# Designing an antibody Fv against a KilA-N domain protein

The target is a KilA-N DNA-binding domain-containing protein from Rhodobacterales.

Target sequence (residues cited without a prefix): MSAAKFGRSVGLRDHGGFIALIEAGHVSAIRQKNPKTGRQQYWLSEEEIASFHGRFVTLTTLSNETGHHRNTLKSLLEASRVARFSQDDRDFGANFLREEAIAALQ

Starting Fv (heavy chain HC and light chain LC, each numbered sequentially): VH: QVQLQESGPGLVKPSETLSLTCTVSGGSISDFTYPWTWIRQSPGKGLEWIGHILTPRLAVYNPSLKSRLTISIDTSKTQFSLKLSSVTAADTAIYYCVRMVYPVWLDIWGQGTMVTVSS VL: DIQMTQSPSSLSASVGDRVTITCQASQDISSYLNWYQQKPGKAPKLLIYDADDLRTGVPSRFSGSGSGTDFTFTISSLQPEDIATYFCQHGLNGRLAFGGGTKVEIK

Backbone model:
């Protein structure tokens, strides 16, 4: 699965979002040349997708996992002071450490 | 390799409670990474999502079954369970336990167990 | 809830034929649609996830396309081992729905 497609499917932006997680070393992916465009792309194996879900949730994935609406989850996470996952004062969108997000909902 | 196995009575009397357990082997259920899911299949209704559970406190139920339905998780036994009360012949189906992965695909299935509701 | 209308309910084709199955959602589900194969006496098996991504180990003759409400599953060249029932499945907002299935047989 291409990283761009996966990132959009989990509700993260391409630029400064999911691709940035890969480039910062937080998500493992395979870099290979797209034969149609000649551009380098990131691709995720099923194992790498599972690894992402083991560490992270997004508002999109958490909404589907729990059945809560996105706005409800946003409010619950904020009330519990669960911040977006960040590095060097930059976040990657509505992406959270799974353990912190789950703890806030219990 | 993660494997799922359903267990429970194959025959349940009308008005009683259907109770099934899924045993997860080769993986963890205590990290709350995957919604653990119940699906059933009958000739009349095909494949039907029953519900899933992420944590002991976070379960999601099919609205058509919610009033009769409890899904539970036991992390110490690496198991999750289904209880469906007040069963009728319409609850006769093959019941599957399944692991869910976002975006909401069902990647690992148990073999299924037939449950018949009959006098 | 979102309803999935799958067509046809059954089909019969020759080995080597192109087979097409369609699934329609009652509302926009973006690309959140999966395809499963079920052989008699077996649990369903995931073939295609997120509309068009082929699961590892699934033969390349299987493909999916579509977004929004209209989705297509294709077997480019039907093989004897492809005799099965095929299901589409949607999952969005913590809810799941399945299509009614398509039974594929060989003439």
């Amino acid at each position: 699965m291409s990283a761009a497609k996966f990132g959009r499917s989990v509700g993260l932006r391409d630029h400064g979002g999911f691709i940035a997680l890969i480039e910062a070393g937080h998500v493992s992916a395979i870099r290979q040349k797209n034969p149609k465009t000649g551009r380098q792309q990131y691709w995720l194996s099923e194992e790498e997708i599972a690894s992402f879900h083991g560490r992270f949730v997004t508002l999109t994935t958490l909404s589907n996992e729990t059945g809560h609406h996105r706005n409800t989850l946003k409010s619950l996470l904020e009330a519990s002071r669960v911040a977006r996952f960040s590095q060097d004062d930059r976040d990657f969108g509505a992406n959270f450490l799974r353990e912190e997000a789950i703890a806030a909902l219990q | 390799q993660v494997q799922l196995q359903e267990s429970g009575p194959g025959l349940v009397k009308p008005s009683e409670t259907l109770s099934l357990t899924c045993t997860v082997s080769g993986g963890s259920i205590s990290d709350f990474t995957y919604p653990w899911t119940w699906i059933r299949q009958s000739p009349g209704k095909g494949l039907e999502w029953i519900g899933h559970i992420l944590t002991p406190r976070l379960a999601v139920y099919n609205p058509s079954l919610k009033s009769r339905l409890t899904i539970s998780i036991d992390t110490s036994k690496t198991q999750f369970s289904l209880k469906l009360s007040s069963v009728t012949a319409a609850d006769t189906a093959i019941y599957y336990c399944v692991r869910m992965v976002y975006p909401v695909w069902l990647d690992i299935w148990g073999q299924g167990t037939m449950v018949t509701v009959s006098s | 809830d979102i309803q999935m209308t799958q067509s046809p309910s059954s089909l019969s084709a020759s080995v080597g034929d192109r087979v097409t199955i369609t699934c329609q959602a009652s509302q926009d589900i973006s690309s959140y649609l999966n395809w499963y194969q079920q052989k008699p006496g077996k649990a369903p098996k995931l073939l295609i996830y997120d509309a068009d991504d082929l699961r590892t180990g699934v033969p390349s003759r299987f493909s999916g396309s579509g977004s929004g409400t209209d989705f297509t599953f294709t077997i480019s060249s039907l093989q004897p081992e492809d005799i099965a029932t095929y299901f589409c499945q949607h999952g969005l907002n913590g809810r799941l729905a399945f299509g009614g299935g398509t039974k594929v047989e060989i003439k």

Every structure and effect described here comes from computational prediction, not measurement.

## The surface from N64 to Q106

Variant 1 changes HC P to R at position 35 and L to D at 58, with LC L to N at 92 and G to D at 94. The original HC residues pack against E65 and L105, while LC L92 grazes N64 and the LC G94 backbone hydrogen-bonds to it. The variant is predicted to perform far worse than the starting design. It has no reliable pose, so contacts cannot explain the loss.

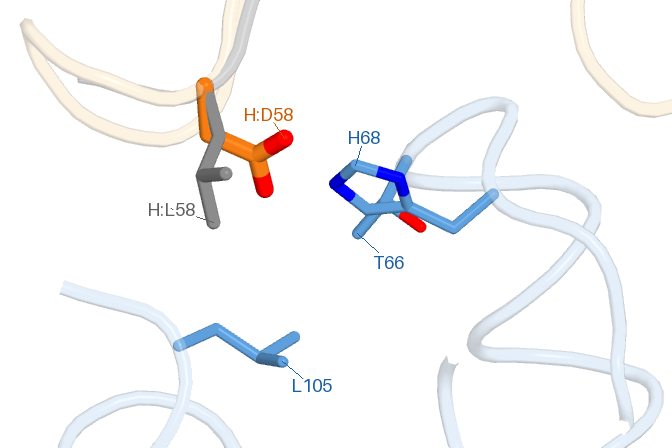
HC L to D at position 58, overlaid on the earlier pose near T66, H68 and L105, with the old side chain gray, the new orange and target residues blue. In every panel, a dashed line is a polar contact in that particular model; the text counts only contacts that most of the models share.

Variant 2 changes HC H to R at position 52 and V to S at 60, with LC Y to K at 49 and T to N at 56. In order, these residues contact the E65 backbone, T66 and G67, M1, and E46. The substitutions are expected to lower affinity sharply. No dependable complex emerges, perhaps because both chains are disturbed at once.

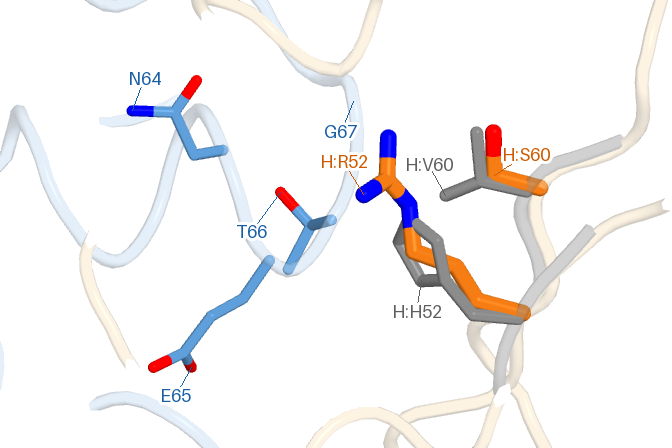
HC H to R at position 52 and V to S at 60, overlaid on the earlier pose beside N64 through G67.

Variant 3 changes HC T to D at position 33, R to G at 57 and L to F at 58, with LC R to Q at 55. HC T33 brushes the surface around G54, HC R57 and L58 contact Q106 and L105, and LC R55 pairs with E46. This Fv is predicted to bind far less avidly. Its placement is too uncertain to reveal why.

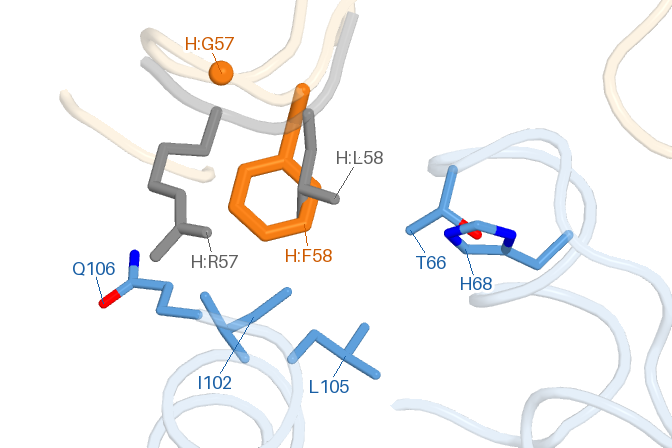
HC L to F at position 58 and R to G at 57, near I102, L105 and Q106.

## The patch around S9, H53 and T61

Variant 4 changes HC V to A at position 60 and LC Y to F at 32. The valine rests on T66 and G67, and the tyrosine packs against S9 and hydrogen-bonds to its backbone. Predicted binding improves, making this the current lead. LC F32 keeps the packing without the bond, while HC A60 only skims the target. The hydroxyl therefore seems dispensable, although neither substitution can be credited alone.

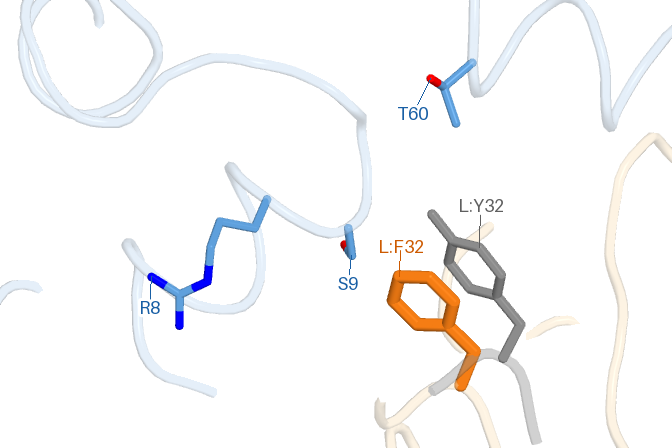
LC Y to F at position 32, beside R8, S9 and T60.

Variant 5 changes HC F to G at position 32, R to G at 57, A to V at 60 and Y to G at 102. HC F32 bonds to R98 through its backbone, HC R57 and A60 make glancing contacts, and HC Y102 engages S9, V10, H53 and N64. According to the prediction, this Fv holds the target better, and it becomes the current lead. The R98 bond survives, HC V60 regains T66, and HC L58 reaches Q106. HC G102 touches little, so removing the ring may let neighboring residues settle closer.

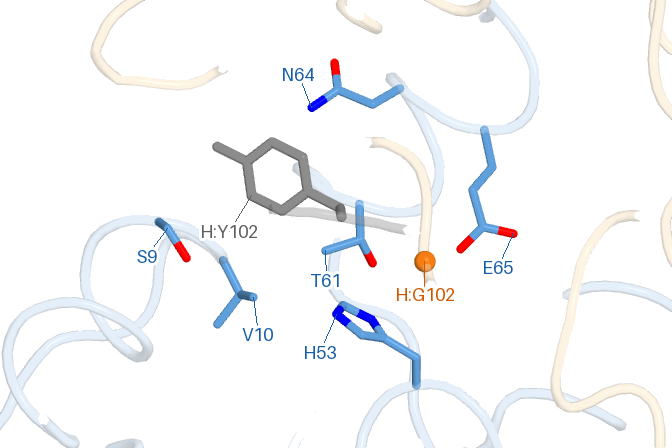
HC Y to G at position 102, among S9, V10, H53 and N64.

Variant 6 changes HC P to R at position 103 and LC G to Q at 91. The proline lies against T61, N64 and E65, and the glycine grazes N64. In the model, this form performs worse than the current lead. HC R103 and LC Q91 hydrogen-bond to the backbones of S9 and N64, but HC packing at I102 and Q106 thins. The new bonds may not repay the loss of proline's compact fit.

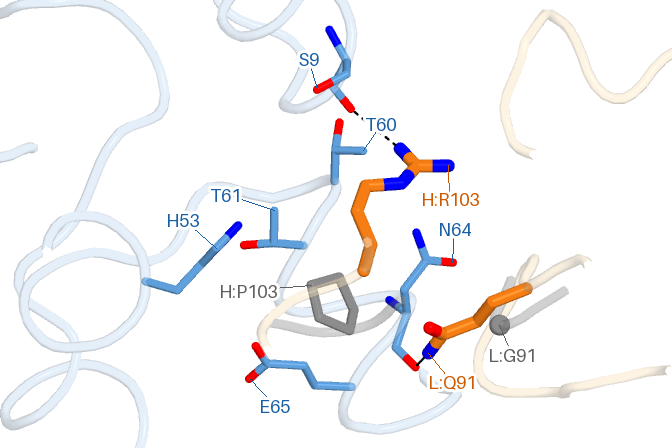
HC P to R at position 103 and LC G to Q at 91, near S9, T60 and N64.

## The terminal regions and the surface between them

Variant 7 changes HC P to T at position 56, with LC F to H at 32, D to E at 53 and R to T at 55. The first two residues pack against Q106 and S9, LC D53 pairs with K5, and LC R55 now only brushes E46. The set is expected to lower affinity. HC T56 adds hydrogen bonds to Q106, but LC H32 scarcely reaches S9 and HC G32 loses its R98 bond. Such scattered losses may outweigh the gain.

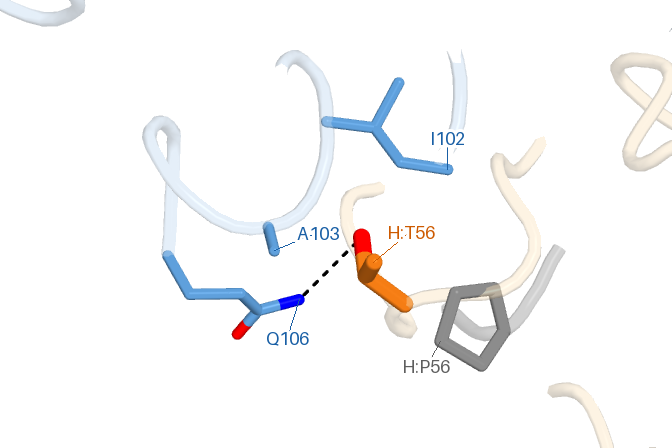
HC P to T at position 56, beside I102, A103 and Q106.

Variant 8 changes HC G to N at position 32, L to M at 54, L to E at 58 and P to I at 103. The glycine bonds to R98, the leucines together cover E65, I102, L105 and Q106, and the proline sits on T61, N64 and E65. This Fv is expected to bind much less avidly. HC E58 loses steady contact and HC I103 shifts to S9. A carboxylate probably suits the nonpolar I102 and L105 poorly.

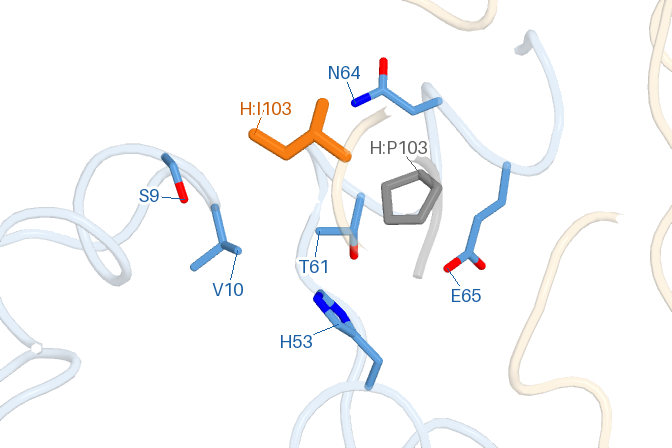
HC P to I at position 103, near S9, T61, N64 and E65.

Variant 9 changes HC T to D at position 33, L to F at 58 and G to Y at 102, with LC D to E at 53. HC T33 touches G54, HC L58 covers the L105 patch, HC G102 skims H53 and E65, and LC D53 pairs with K5. Modelled binding declines steeply. HC Y102 recovers extensive contacts while HC P103 loses T61, N64 and E65, suggesting that the two compete for one surface.

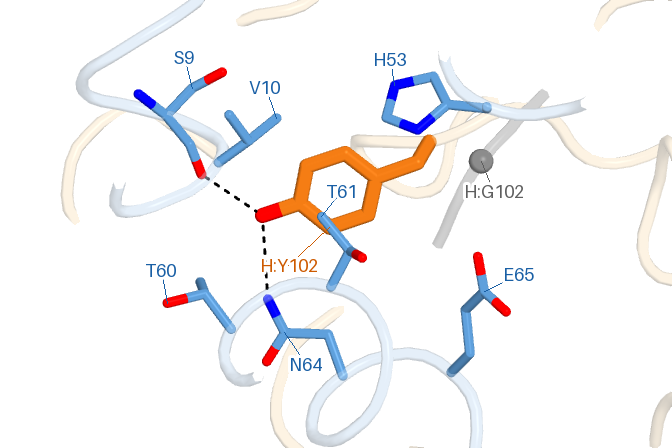
HC G to Y at position 102, among S9, H53, T61 and N64.

Variant 10 changes HC G to F at position 32, W to I at 36 and A to T at 59, with LC D to E at 53. Only HC G32, at R98, and LC D53, at M1 and K5, have steady contacts. According to the prediction, the Fv holds the target about as well as before, and the current lead stays. LC E53 keeps the salt bridge. The R98 bond disappears, possibly offset by a new bond from HC Y34 to the A50 backbone.

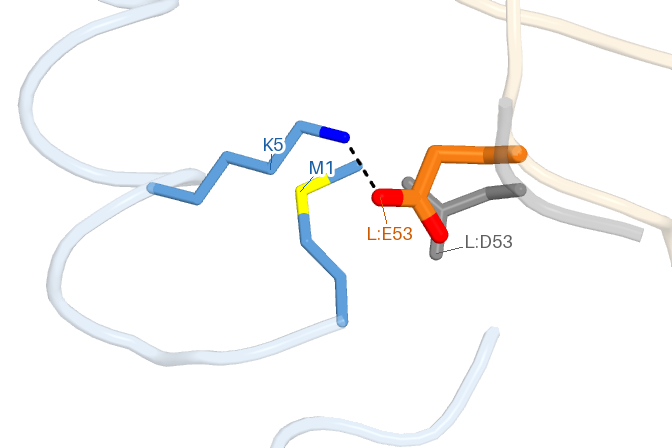
LC D to E at position 53, beside M1 and K5.

Variant 11 changes HC L to I at position 58 and V to D at 60, with LC Y to E at 49 and T to D at 56. The HC pair covers the L105 patch and T66, LC Y49 lies against M1 and E46, and LC T56 hydrogen-bonds to E46. This form is computed to perform far worse than the current lead. LC D56 puts negative charge beside E46, and LC D50 loses its K5 salt bridge. Repulsion is a likely contributor.

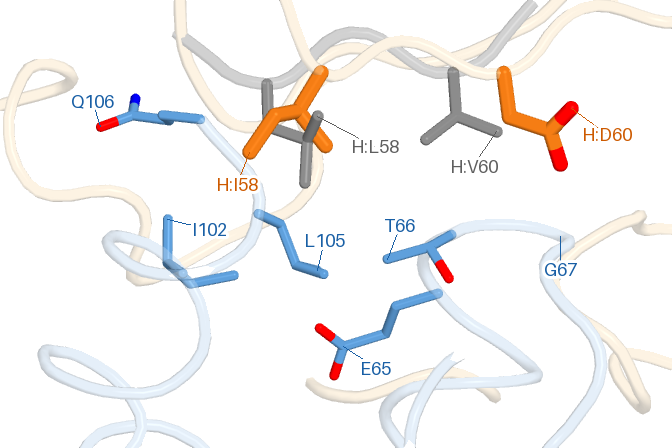
HC L to I at position 58 and V to D at 60, near T66, G67, L105 and Q106.

## The helices from A50 to E65

Variant 12 changes HC T to A at position 33 and G to F at 102, with LC F to Y at 32 and G to N at 91. HC T33 rests on G54 and LC F32 on S9, while both glycines make only faint contact. Affinity is expected to fall. HC F102 spreads over S9, V10, H53 and T61 as HC P103 loses T61, again suggesting competition.

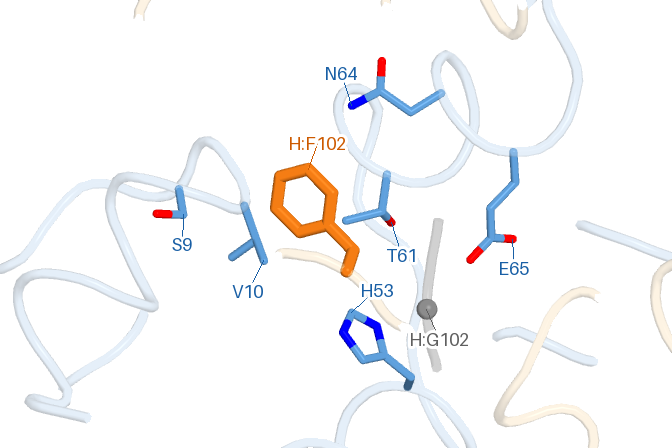
HC G to F at position 102, among S9, V10, H53 and T61.

Variant 13 changes HC T to I at position 33, with LC N to I at 93, G to D at 94 and R to M at 95. HC T33 touches G54, the LC N93 and G94 backbones bond to N64, and LC R95 grazes it. The Fv is predicted to bind less avidly. HC I33 keeps G54 and LC I93 packs against N64 and E65, but the backbone bonds vanish. They may depend on a loop shape that glycine allows.

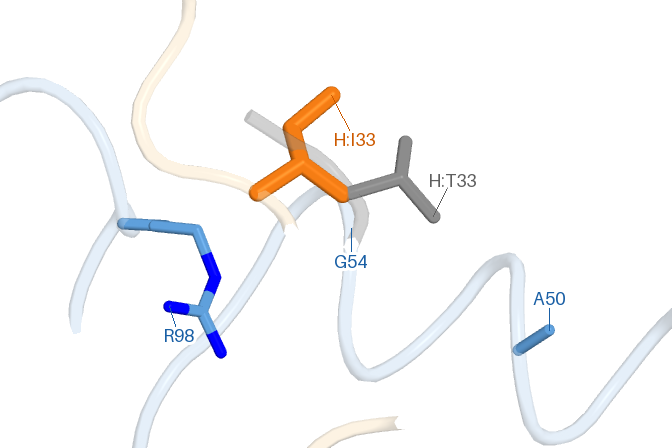
HC T to I at position 33, near A50, G54 and R98.

Variant 14 changes HC G to T at position 102 and P to N at 103, with LC D to F at 53 and T to L at 56. The HC pair faces H53, T61, N64 and E65, while the LC pair bonds to K5 and E46. Predicted binding declines. HC T102 hydrogen-bonds to E65 and R98, and HC N103 to N64. However, the nonpolar LC replacements forfeit a K5 salt bridge and a side-chain bond to E46, which may cost more.

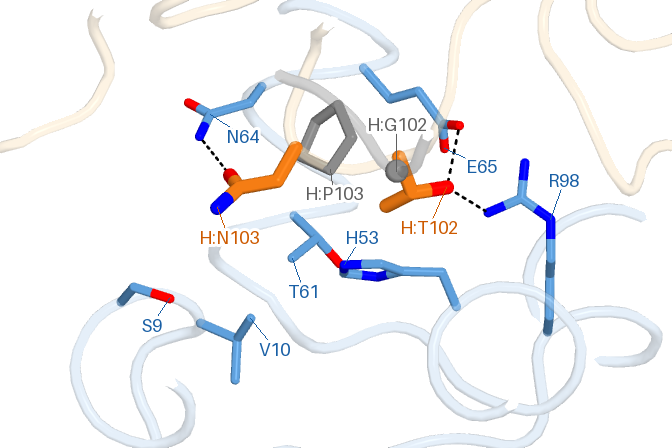
HC P to N at position 103 and G to T at 102, near N64, E65 and R98.

Variant 15 changes HC G to K at position 32, Y to L at 34, P to K at 35 and G to Y at 102. HC G32 bonds to R98, HC Y34 covers A50, and the other two brush E65. According to the prediction, the Fv is worse at holding the target. HC K35 gains a salt bridge to E65, but HC L34 and V101 leave A50, and HC P103 leaves N64. Lost packing plausibly outweighs the charge pair.

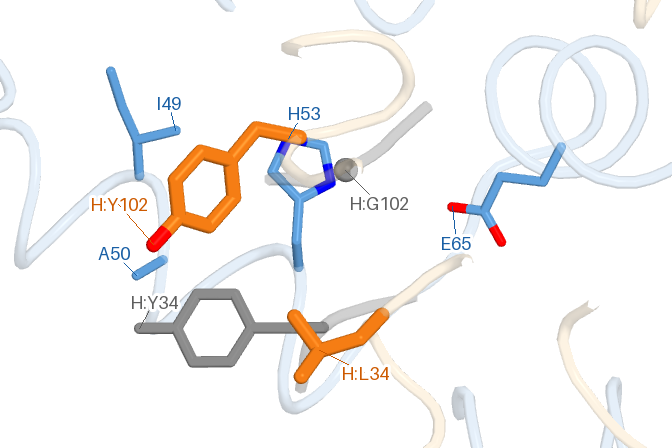
HC G to Y at position 102 and Y to L at 34, near A50 and H53.

Variant 16 changes LC D to E at position 53 and L to Q at 92. The aspartate contacts M1 and K5, and the leucine skims N64. This form is predicted to perform on a par with the current lead, which is retained. Both replacements keep those contacts, so charge seems to matter more than length at LC position 53.

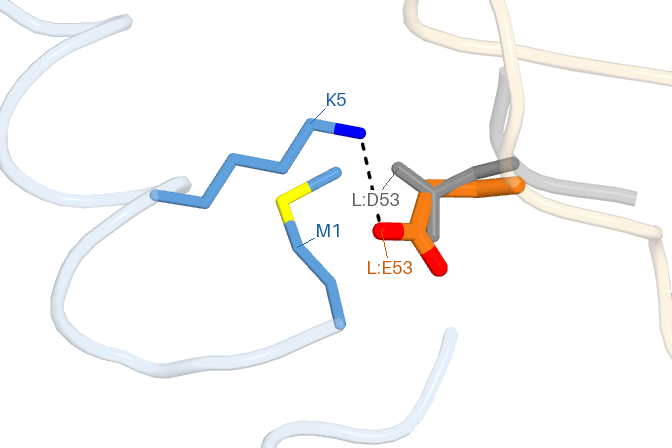
LC D to E at position 53, with M1 and K5.

Variant 17 changes HC T to S at position 33, M to K at 100 and V to S at 104, with LC G to N at 91. HC T33 rests on G54, LC G91 grazes N64, and the others lack steady contact. The substitutions are expected to raise affinity, and the variant becomes the current lead. HC S33 hydrogen-bonds to the A50 and G54 backbones, HC P103 gains H53 but loses N64, and LC G94 adds a backbone bond to S63. Without threonine's methyl group, the serine hydroxyl may approach the helix more easily, though its contribution is not isolated.

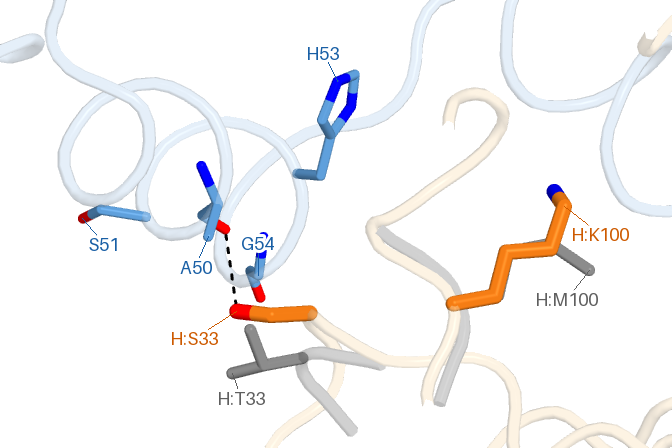
HC T to S at position 33 and M to K at 100, near A50, H53 and G54.

## The whole interface

Variant 17 is the best design overall, predicted to bind far better than the start. It accumulates HC G32, S33, G57, K100, G102 and S104, with LC F32 and N91.

Final sequence: VH: QVQLQESGPGLVKPSETLSLTCTVSGGSISDGSYPWTWIRQSPGKGLEWIGHILTPGLAVYNPSLKSRLTISIDTSKTQFSLKLSSVTAADTAIYYCVRKVGPSWLDIWGQGTMVTVSS VL: DIQMTQSPSSLSASVGDRVTITCQASQDISSFLNWYQQKPGKAPKLLIYDADDLRTGVPSRFSGSGSGTDFTFTISSLQPEDIATYFCQHNLNGRLAFGGGTKVEIK

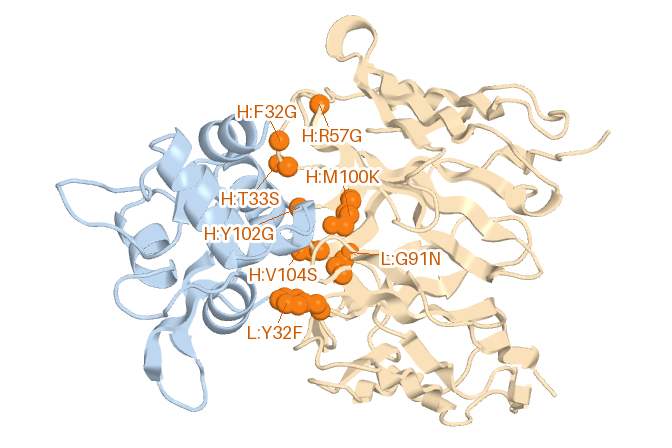
The final complex, with the target pale blue, the binder pale orange and side chains that differ from the start as orange spheres.

Because every variant combines substitutions, preferences at single positions remain inferences. On HC, the predictions favor a small hydroxyl at 33 and aromatic Y34 beside A50, glycine at 102 next to a compact P103 on T61 and E65, and leucine at 58 against L105 and Q106. HC H52 retains its bond to the E65 backbone. On LC, they favor phenylalanine at 32 against S9, acidic residues at 50, 52 and 53 around K5, Y49 and a neutral hydroxyl at 56 beside E46, and N93 and G94 for backbone bonds to N64.

The predictions disfavor sets that replace HC L58 or P103, enlarge HC G102, put an acid beside E46, or exchange the LC's polar bonds for nonpolar packing. Extra hydrogen bonds and salt bridges do not by themselves ensure better predicted binding, especially when existing packing is lost to make them.